A nanobody against ribosomal protein bS20

The target, small ribosomal subunit protein bS20 from Mycoplasmopsis: MANIKSKVRSIAKMEEFRLRNNAMKTRVRKAIRAAREAVLANDPKAKELIAKAHSIIARAVQKGTFHPNKGARKSSRLDNFVNAQMQKEA

The starting nanobody: QVQLVETGGGLVQPGGSLKLSCAASGSGIDVARMGWYRQAPGKQRELVATMTDGGIINSEDSVKGRFTISRDNAKNTVYLQMNSLKPEDTAVYYCNARTWANIKESYWGQGTQVTVSS

Structure prediction before any mutation:
């Protein structure tokens, strides 16, 4: 068993990792929402915001916030949403 | 402004093949989605196959495995390879495109006739 000082350092490191992961999850959620809202509003920046959302999802995977399969699913769902909006009649 | 130029329609026998082509042109166009719709006499226009600039394909179930959509992004051109054609595929085939400037607005070609008959 780790001594008391080693256990305290381990707890602090785990909490730092949780905070970083939660912040990254929030960034992903906000980026996806911004992209979806731009598509719904017919905003000319929609293409840029979609690309940014994919980039942030990929970064979250790279940093270990999401499993690669979860990242791929989030990217695919965003693309499917965009495609569905482009199939609807104005 | 976007102009769509369609080619490749014609008359073929059942079981035959055709390849449709549609090129989008215009100054500074940024194509978001291109593809093909068709309208048979007395029927509503229906989706056949579409592809987004990211490569997502949607196609009608009745054409899956027989029709293949592909693209050349450098030329803003989409292709529809139609194999194992059946009489029920007879229709006017329309190219459709949407651009990132206004993704809710469709541009349509004039249509090209495909007739599958003995």
């Amino acid at each position: 068993m780790a001594n008391i000082k080693s256990k305290v350092r381990s707890i602090a490191k785990m909490e730092e990792f949780r905070l970083r992961n939660n912040a990254m999850k929030t960034r992903v959620r906000k980026a996806i929402r911004a992209a979806r809202e731009a598509v719904l509003a017919n905003d000319p920046k929609a293409k840029e915001l979609i690309a940014k959302a994919h980039s942030i999802i990929a970064r979250a995977v790279q940093k270990g916030t999401f499993h690669p399969n979860k990242g791929a699913r989030k990217s695919s769902r965003l693309d499917n949403f965009v495609n569905a909006q482009m199939q609807k009649e104005a | 402004q976007v102009q769509l130029v369609e080619t490749g329609g014609g008359l073929v026998q059942p079981g035959g093949s055709l390849k449709l082509s549609c090129a989008a042109s215009g100054s500074g166009i940024d194509v978001a989605r291109m593809g093909w719709y068709r309208q048979a006499p007395g029927k509503q226009r229906e989706l056949v196959a579409t592809m987004t600039d990211g490569g997502i394909i949607n196609s009608e179930d009745s054409v899956k495995g027989r029709f293949t959509i592909s693209r050349d992004n450098a030329k803003n051109t989409v292709y529809l390879q139609m194999n194992s054609l059946k009489p029920e595929d007879t229709a006017v085939y329309y190219c459709n495109a949407r651009t990132w400037a206004n993704i809710k607005e469709s541009y349509w070609g004039q249509g090209t006739q495909v007739t599958v008959s003995s």

The site was largely helical, bringing together the target's Val39 to Ile50, including the loop at Asn42, and its stretch from Asp79 onward. All three of the nanobody's binding loops, the CDRs, touched it. Every structure and outcome here was computed, not measured.

Residues are numbered sequentially along each chain, without antibody conventions. Every swap was in the nanobody, and each variant was compared with the template, the best design up to that point.

1. We began with p.Asp30Tyr in CDR1 and p.Asn102Ser and p.Lys104Leu in CDR3. Asp30 had formed a salt bridge with target Lys47, while Asn102 hydrogen-bonded to target Asn42 and Lys104 lay against it. The combination was computed to be strongly unfavorable. No reliable pose emerged, so losing the charge pair was only one possible cause.

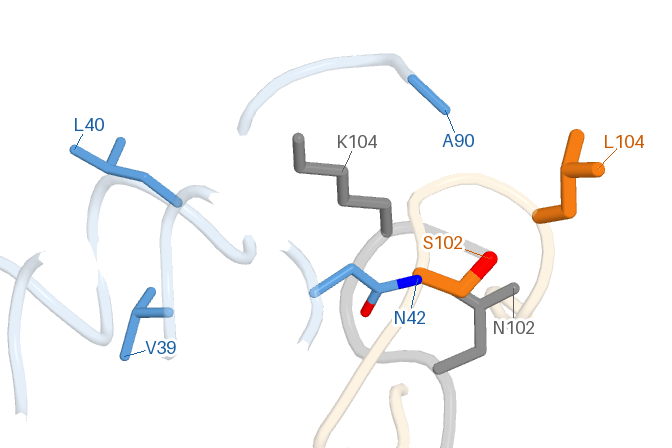
Swaps p.Lys104Leu and p.Asn102Ser, overlaid on the template's pose near target Val39, Leu40 and Asn42, with old side chains gray, new ones orange and target residues blue. Only one of the repeated predictions is pictured each time, with dashes for its possible hydrogen bonds; a bond that most other predictions lack is treated as absent in the text.

2. Next came p.Asp30Gly, p.Ala32Gly and p.Ile103Asn. Asp30 had paired with target Lys47, Ala32 had touched target Met86, and Ile103 had rested on target Val39 and Met86. This was expected to be a much weaker binder. Its placement was uncertain, but stripping away both a charge and nonpolar surface plausibly hurt.

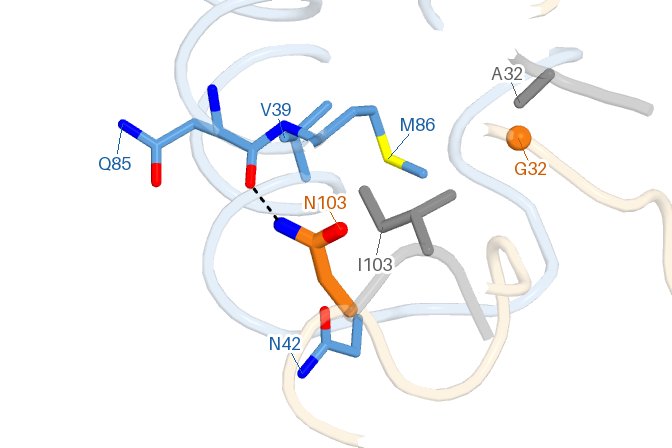
Swaps p.Ile103Asn and p.Ala32Gly near target Val39, Asn42 and Met86.

3. This variant combined p.Asn58Asp in CDR2 with p.Trp100Tyr and p.Asn102Ile in CDR3. On the target, Asn58 had hydrogen-bonded to Asn83 and Gln87, Trp100 had covered Lys47, Ile50 and Val82, and Asn102 had bonded to Asn42. The swaps were predicted to diminish binding sharply. The complex could not be modelled confidently; a smaller ring and the loss of amide donors were both suspects.

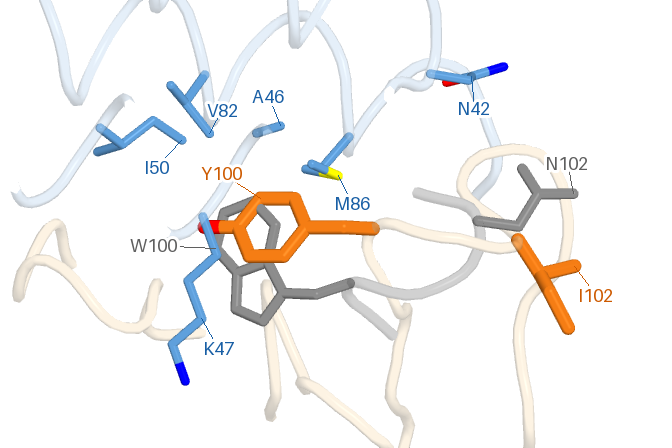
Swaps p.Trp100Tyr and p.Asn102Ile near target Asn42, Lys47, Ile50 and Val82.

4. Within CDR3 came p.Arg98Lys, p.Lys104Leu and p.Ser106Asp. Arg98 had hydrogen-bonded to the target backbone at Met86 and Lys88, Lys104 had touched target Asn42, and Ser106 had no lasting contact. The set was computed to be unfavorable. No dependable pose resulted, though lysine may have been a poor substitute for arginine's broad, hydrogen-bonding tip.

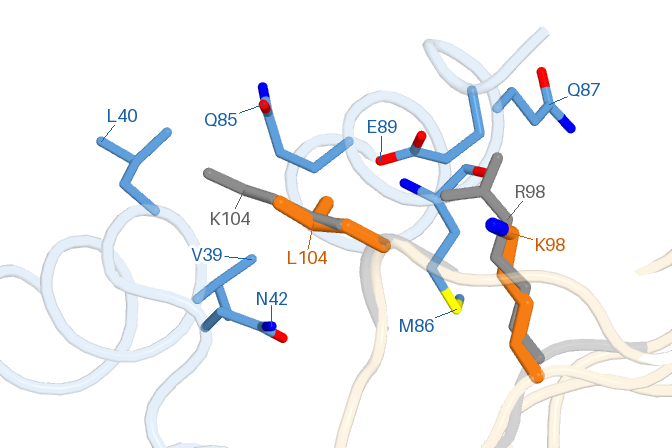
Swaps p.Arg98Lys and p.Lys104Leu near target Asn42, Met86 and Glu89.

5. The swaps p.Ala32His and p.Lys104Arg enlarged residues that had leaned on target Met86 and Asn42, respectively. A much weaker binder was expected, and no convincing arrangement was found. Histidine may have crowded Met86, but the swaps were not tested separately.

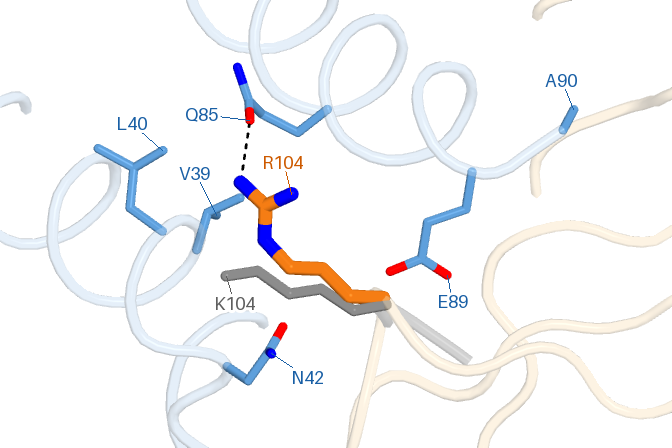
Swap p.Lys104Arg near target Leu40, Asn42 and Glu89.

6. With p.Ile56Leu in CDR2 and p.Lys104Ser, the old contacts at stake were target Asp79 and Asn42, respectively. Predicted binding was essentially unchanged, and the template stayed. Leu56 lay against target Asn83, Ser104 only grazed Asn42 and Ala90, and the nanobody's Ala32 and Asn58 lost their links to Met86 and Asn83. Lysine at 104 apparently was not essential.

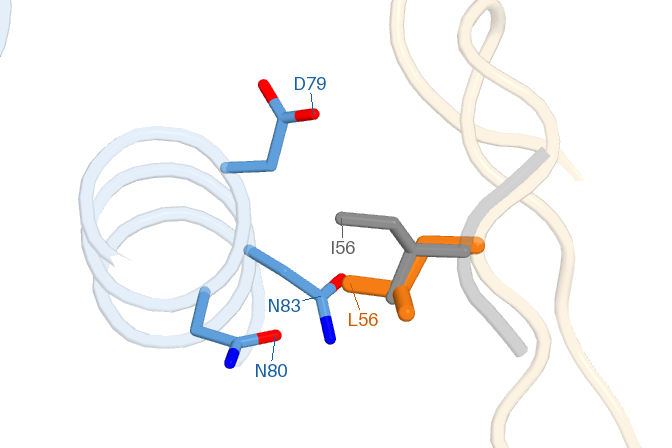
Swap p.Ile56Leu near target Asp79, Asn80 and Asn83.

7. In CDR2, p.Gly54Gln and p.Ile56Trp replaced a glycine without steady contact and an isoleucine touching target Asp79. The pair was predicted to boost binding greatly and became the template. Gln54 hydrogen-bonded to target Asn83, while Trp56 lay across Asn80 and Asn83 and bonded through its backbone to Gln87. Framework Tyr37 now reached target Glu89, although the nanobody's Asn58 lost its bond to Asn83 and Ile103 its backbone bond to Asn42. An amide partner and a broad ring probably suited this amide-rich helix face, with the credit shared.

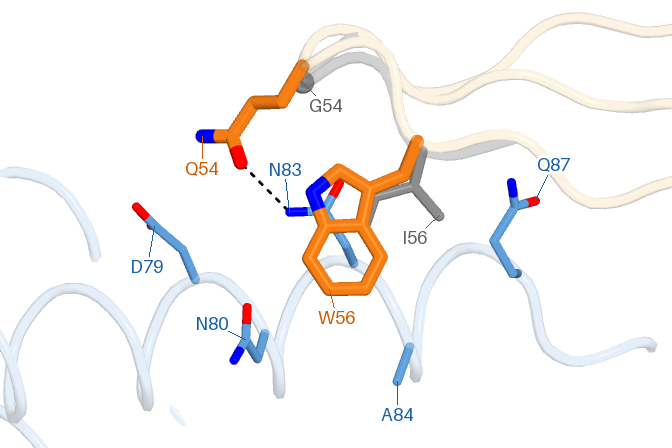
Swaps p.Ile56Trp and p.Gly54Gln near target Asn80, Asn83 and Gln87, with the old binder overlaid on the new pose.

8. Then came p.Arg33His in CDR1 with p.Ala101Phe and p.Ile103Pro in CDR3. Arg33 had rested on target Met86 and bonded to its backbone; Ala101 had brushed target Asn42 and Pro44, and Ile103 had brushed Val39, Asn42 and Met86. This was computed to be highly unfavorable, with no trustworthy pose. Histidine may have lacked the reach, or proline may have distorted the loop.

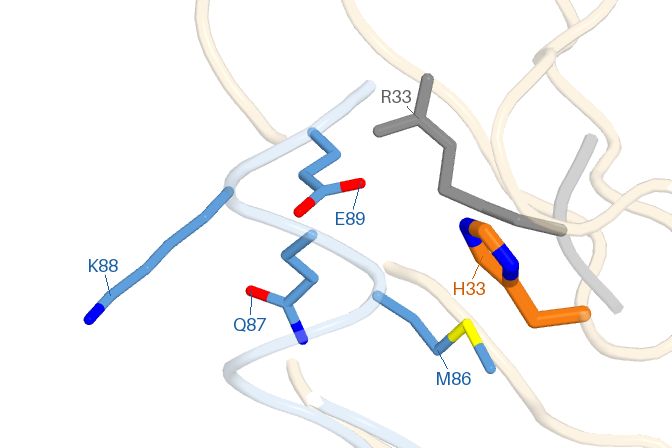
Swap p.Arg33His near target Met86, Gln87 and Glu89.

9. The next variant carried p.Asp30Val, p.Arg98Asn and p.Ile103Trp. Asp30 had paired with target Lys47, Arg98 had bonded to the target's Lys88 backbone, and Ile103 had only light contacts. Binding was predicted to diminish greatly. Trp103 spread over target Val39, Asn42, Gln85, Met86 and Glu89, and the nanobody's Asp53 took up the salt bridge to Lys47. However, Val30 merely touched that lysine, Asn98 had no stable partner, and Tyr37 released Glu89. The extra packing apparently could not offset the lost polar anchors.

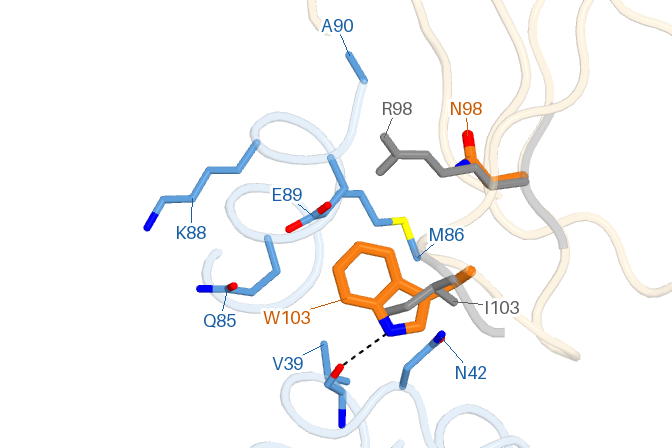
Swaps p.Ile103Trp and p.Arg98Asn near target Val39, Asn42, Met86 and Lys88.

10. The swaps p.Gln54Ser, p.Arg98Lys and p.Ala101Glu altered residues that had bonded to target Asn83, bonded to the Lys88 backbone, and skimmed Asn42 and Pro44, respectively. The variant was expected to be a far weaker binder. Ser54 fell out of contact, Lys98 only leaned on target Met86, and Glu101 hardly met Pro44. Despite new hydrogen bonds elsewhere, losing those at 54 and 98 likely mattered, as did Trp100 leaving target Ala46 and Met86.

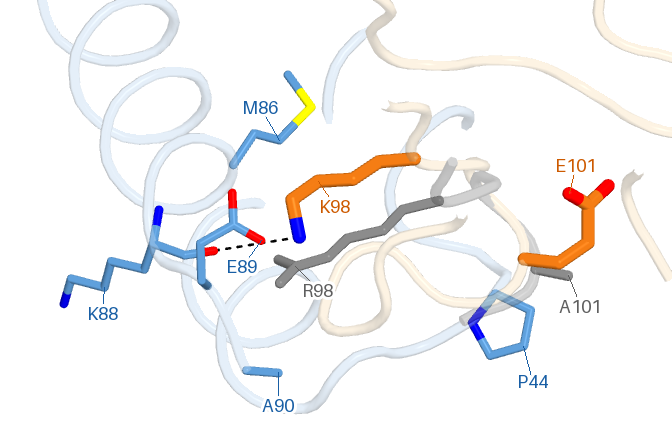
Swaps p.Arg98Lys and p.Ala101Glu near target Pro44, Met86 and Lys88.

11. In CDR3, p.Trp100Phe accompanied p.Ala101Ser. Trp100 had covered target Ala46, Lys47, Ile50 and Met86, whereas Ala101 had only skimmed the loop around Pro44. The pair was computed to be very unfavorable. Phe100 kept Lys47 and Met86 but lost Ala46 and Ile50, and Ser101 remained peripheral. As with tyrosine earlier, a single ring seemed too small for this largely nonpolar patch.

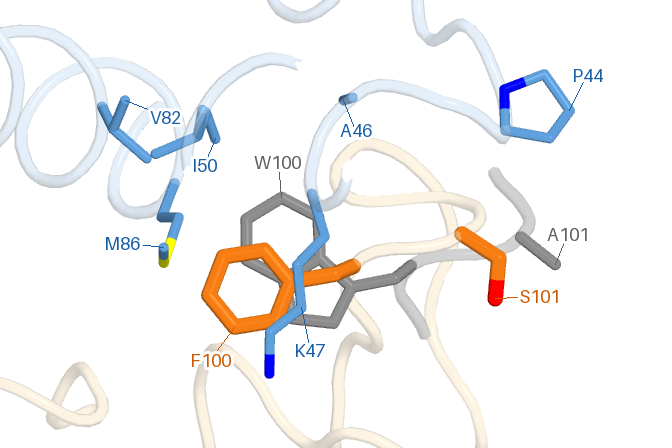
Swaps p.Trp100Phe and p.Ala101Ser near target Pro44, Ala46, Lys47, Ile50 and Met86.

12. Next were p.Ala32Thr and, in CDR2, p.Thr52Ile. Ala32 had lightly touched target Met86; Thr52 had hydrogen-bonded to target Asn83 while nestling against Asn83, Met86 and Gln87. These swaps were predicted to diminish binding. Thr32 pressed on Met86, and Ile52 preserved the packing but lost the hydrogen bond, suggesting that the hydroxyl at 52 was useful.

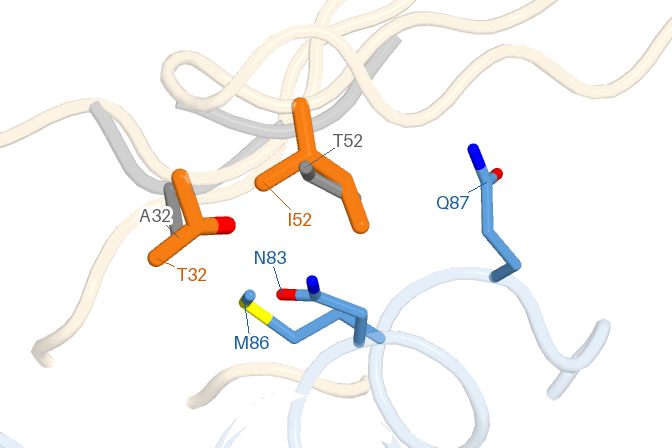
Swaps p.Thr52Ile and p.Ala32Thr near target Asn83, Met86 and Gln87.

13. This variant joined p.Asp30Glu, p.Ala101Val and p.Asn102Ile. Asp30 had paired with target Lys47, Ala101 had grazed target Asn42 and Pro44, and Asn102 had rested on Asn42. It was expected to be a weaker binder. Glu30 kept the salt bridge and Val101 stayed marginal, but Ile102 lost contact and Arg33 lost its bond to the target's Met86 backbone. Those losses seemed the likelier cause.

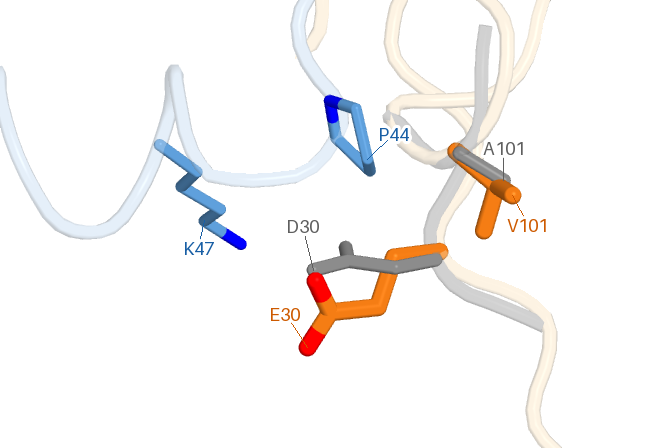
Swaps p.Asp30Glu and p.Ala101Val near target Pro44 and Lys47.

14. We then had p.Arg33Tyr with p.Thr50Ile and p.Ile57Phe in CDR2. Arg33 had held the target's Met86 backbone, Thr50 had hydrogen-bonded to target Gln87, and Ile57 had just brushed Gln87. The computed effect was severely unfavorable. No pose was credible, though replacing polar partners with bulky, greasier groups may have disrupted this region.

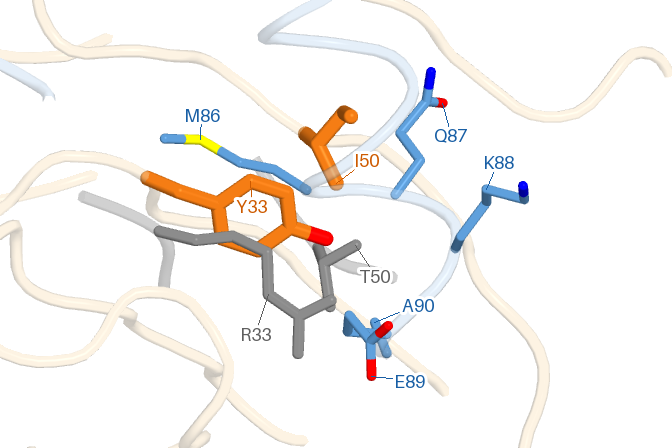
Swaps p.Arg33Tyr and p.Thr50Ile near target Met86, Gln87 and Glu89.

15. Here p.Asp30Glu came with p.Ile103Arg and p.Lys104Arg. Asp30 had paired with target Lys47, Ile103 had skimmed target Val39, Asn42 and Met86, and Lys104 had leaned on Asn42. The set was predicted to boost binding and became the template. Glu30 retained the salt bridge, Arg103 hydrogen-bonded to the target backbone at Ala38 and Asp43, and Arg104 did so at Leu40. Arg103 also bonded to Asn42 through its own backbone, and Arg98 gained a salt bridge with target Glu89. Arginines probably suited the exposed carbonyls where this helix ended. Still, Glu30 and Arg104 had each appeared in variants with weaker predicted binding, and no swap was isolated.

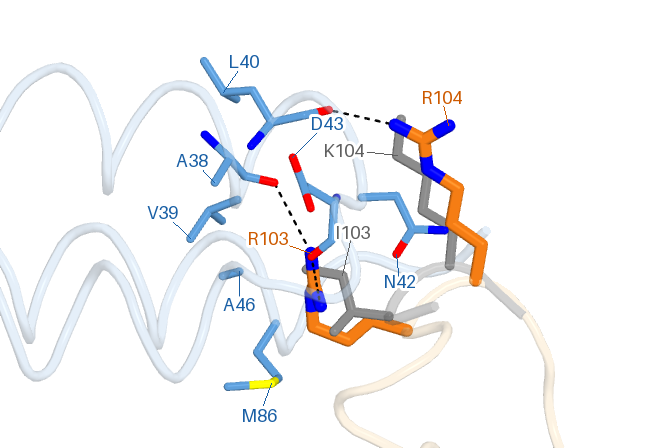
Swaps p.Ile103Arg and p.Lys104Arg near target Ala38, Leu40, Asn42 and Asp43.

16. The swaps p.Arg33Thr, p.Thr52Leu and p.Gln54Tyr removed an arginine engaging target Met86, Gln87 and Glu89, along with hydrogen bonds to target Asn83 from Thr52 and Gln54. A far weaker binder was expected. Its position could not be settled, but losing so much of the polar network was a plausible reason.

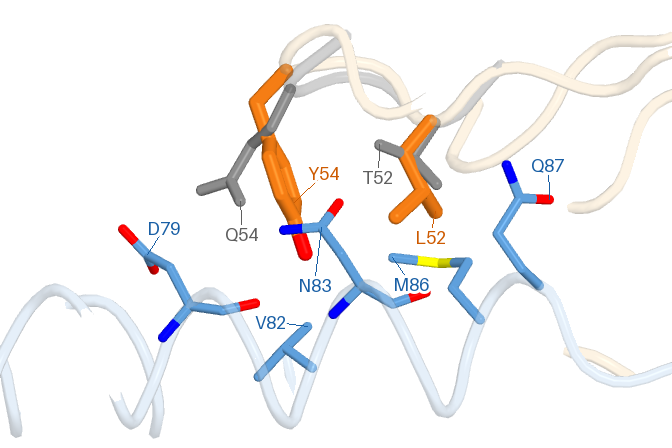
Swaps p.Thr52Leu and p.Gln54Tyr, overlaid on the template's pose near target Asn83, Met86 and Gln87.

The best design was variant 15, carrying p.Asp30Glu, p.Gly54Gln, p.Ile56Trp, p.Ile103Arg and p.Lys104Arg. It had a confidently modelled interface and was expected to be a much stronger binder than the start.

Its sequence: QVQLVETGGGLVQPGGSLKLSCAASGSGIEVARMGWYRQAPGKQRELVATMTDQGWINSEDSVKGRFTISRDNAKNTVYLQMNSLKPEDTAVYYCNARTWANRRESYWGQGTQVTVSS

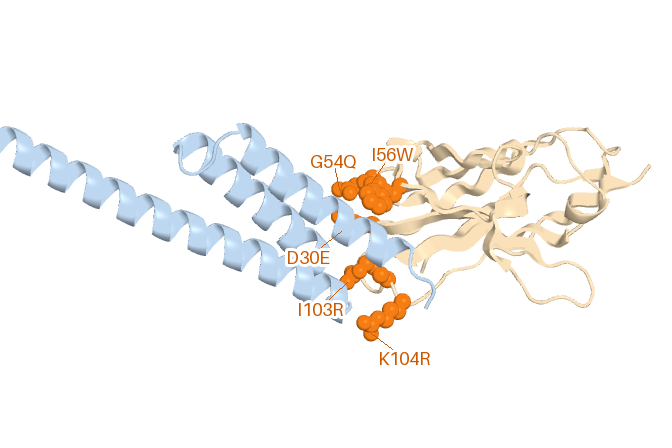
The whole final complex, with the target pale blue, the nanobody pale orange and side chains that differ from the start as orange spheres.

So what did this target want? The predictions favored tryptophan at nanobody position 100, over target Lys47, Ile50 and Met86, and at 56, against Asn80 and Asn83. They favored hydrogen-bonding side chains, Thr50, Thr52 and Gln54, along the target's Asn83 and Gln87, with Asn102 facing Asn42. An acid at 30 suited target Lys47, and alanine at 32 fitted beside Met86. Arginines at 33 and 98 served the target's backbone and Glu89, helped by Tyr37, while those at 103 and 104 served the backbone from Ala38 to Asp43. Although the evidence came from grouped swaps, the predictions argued against shrinking Trp100, removing the acid at 30, replacing Arg33 or Arg98, or trading hydrogen-bonding side chains for nonpolar bulk.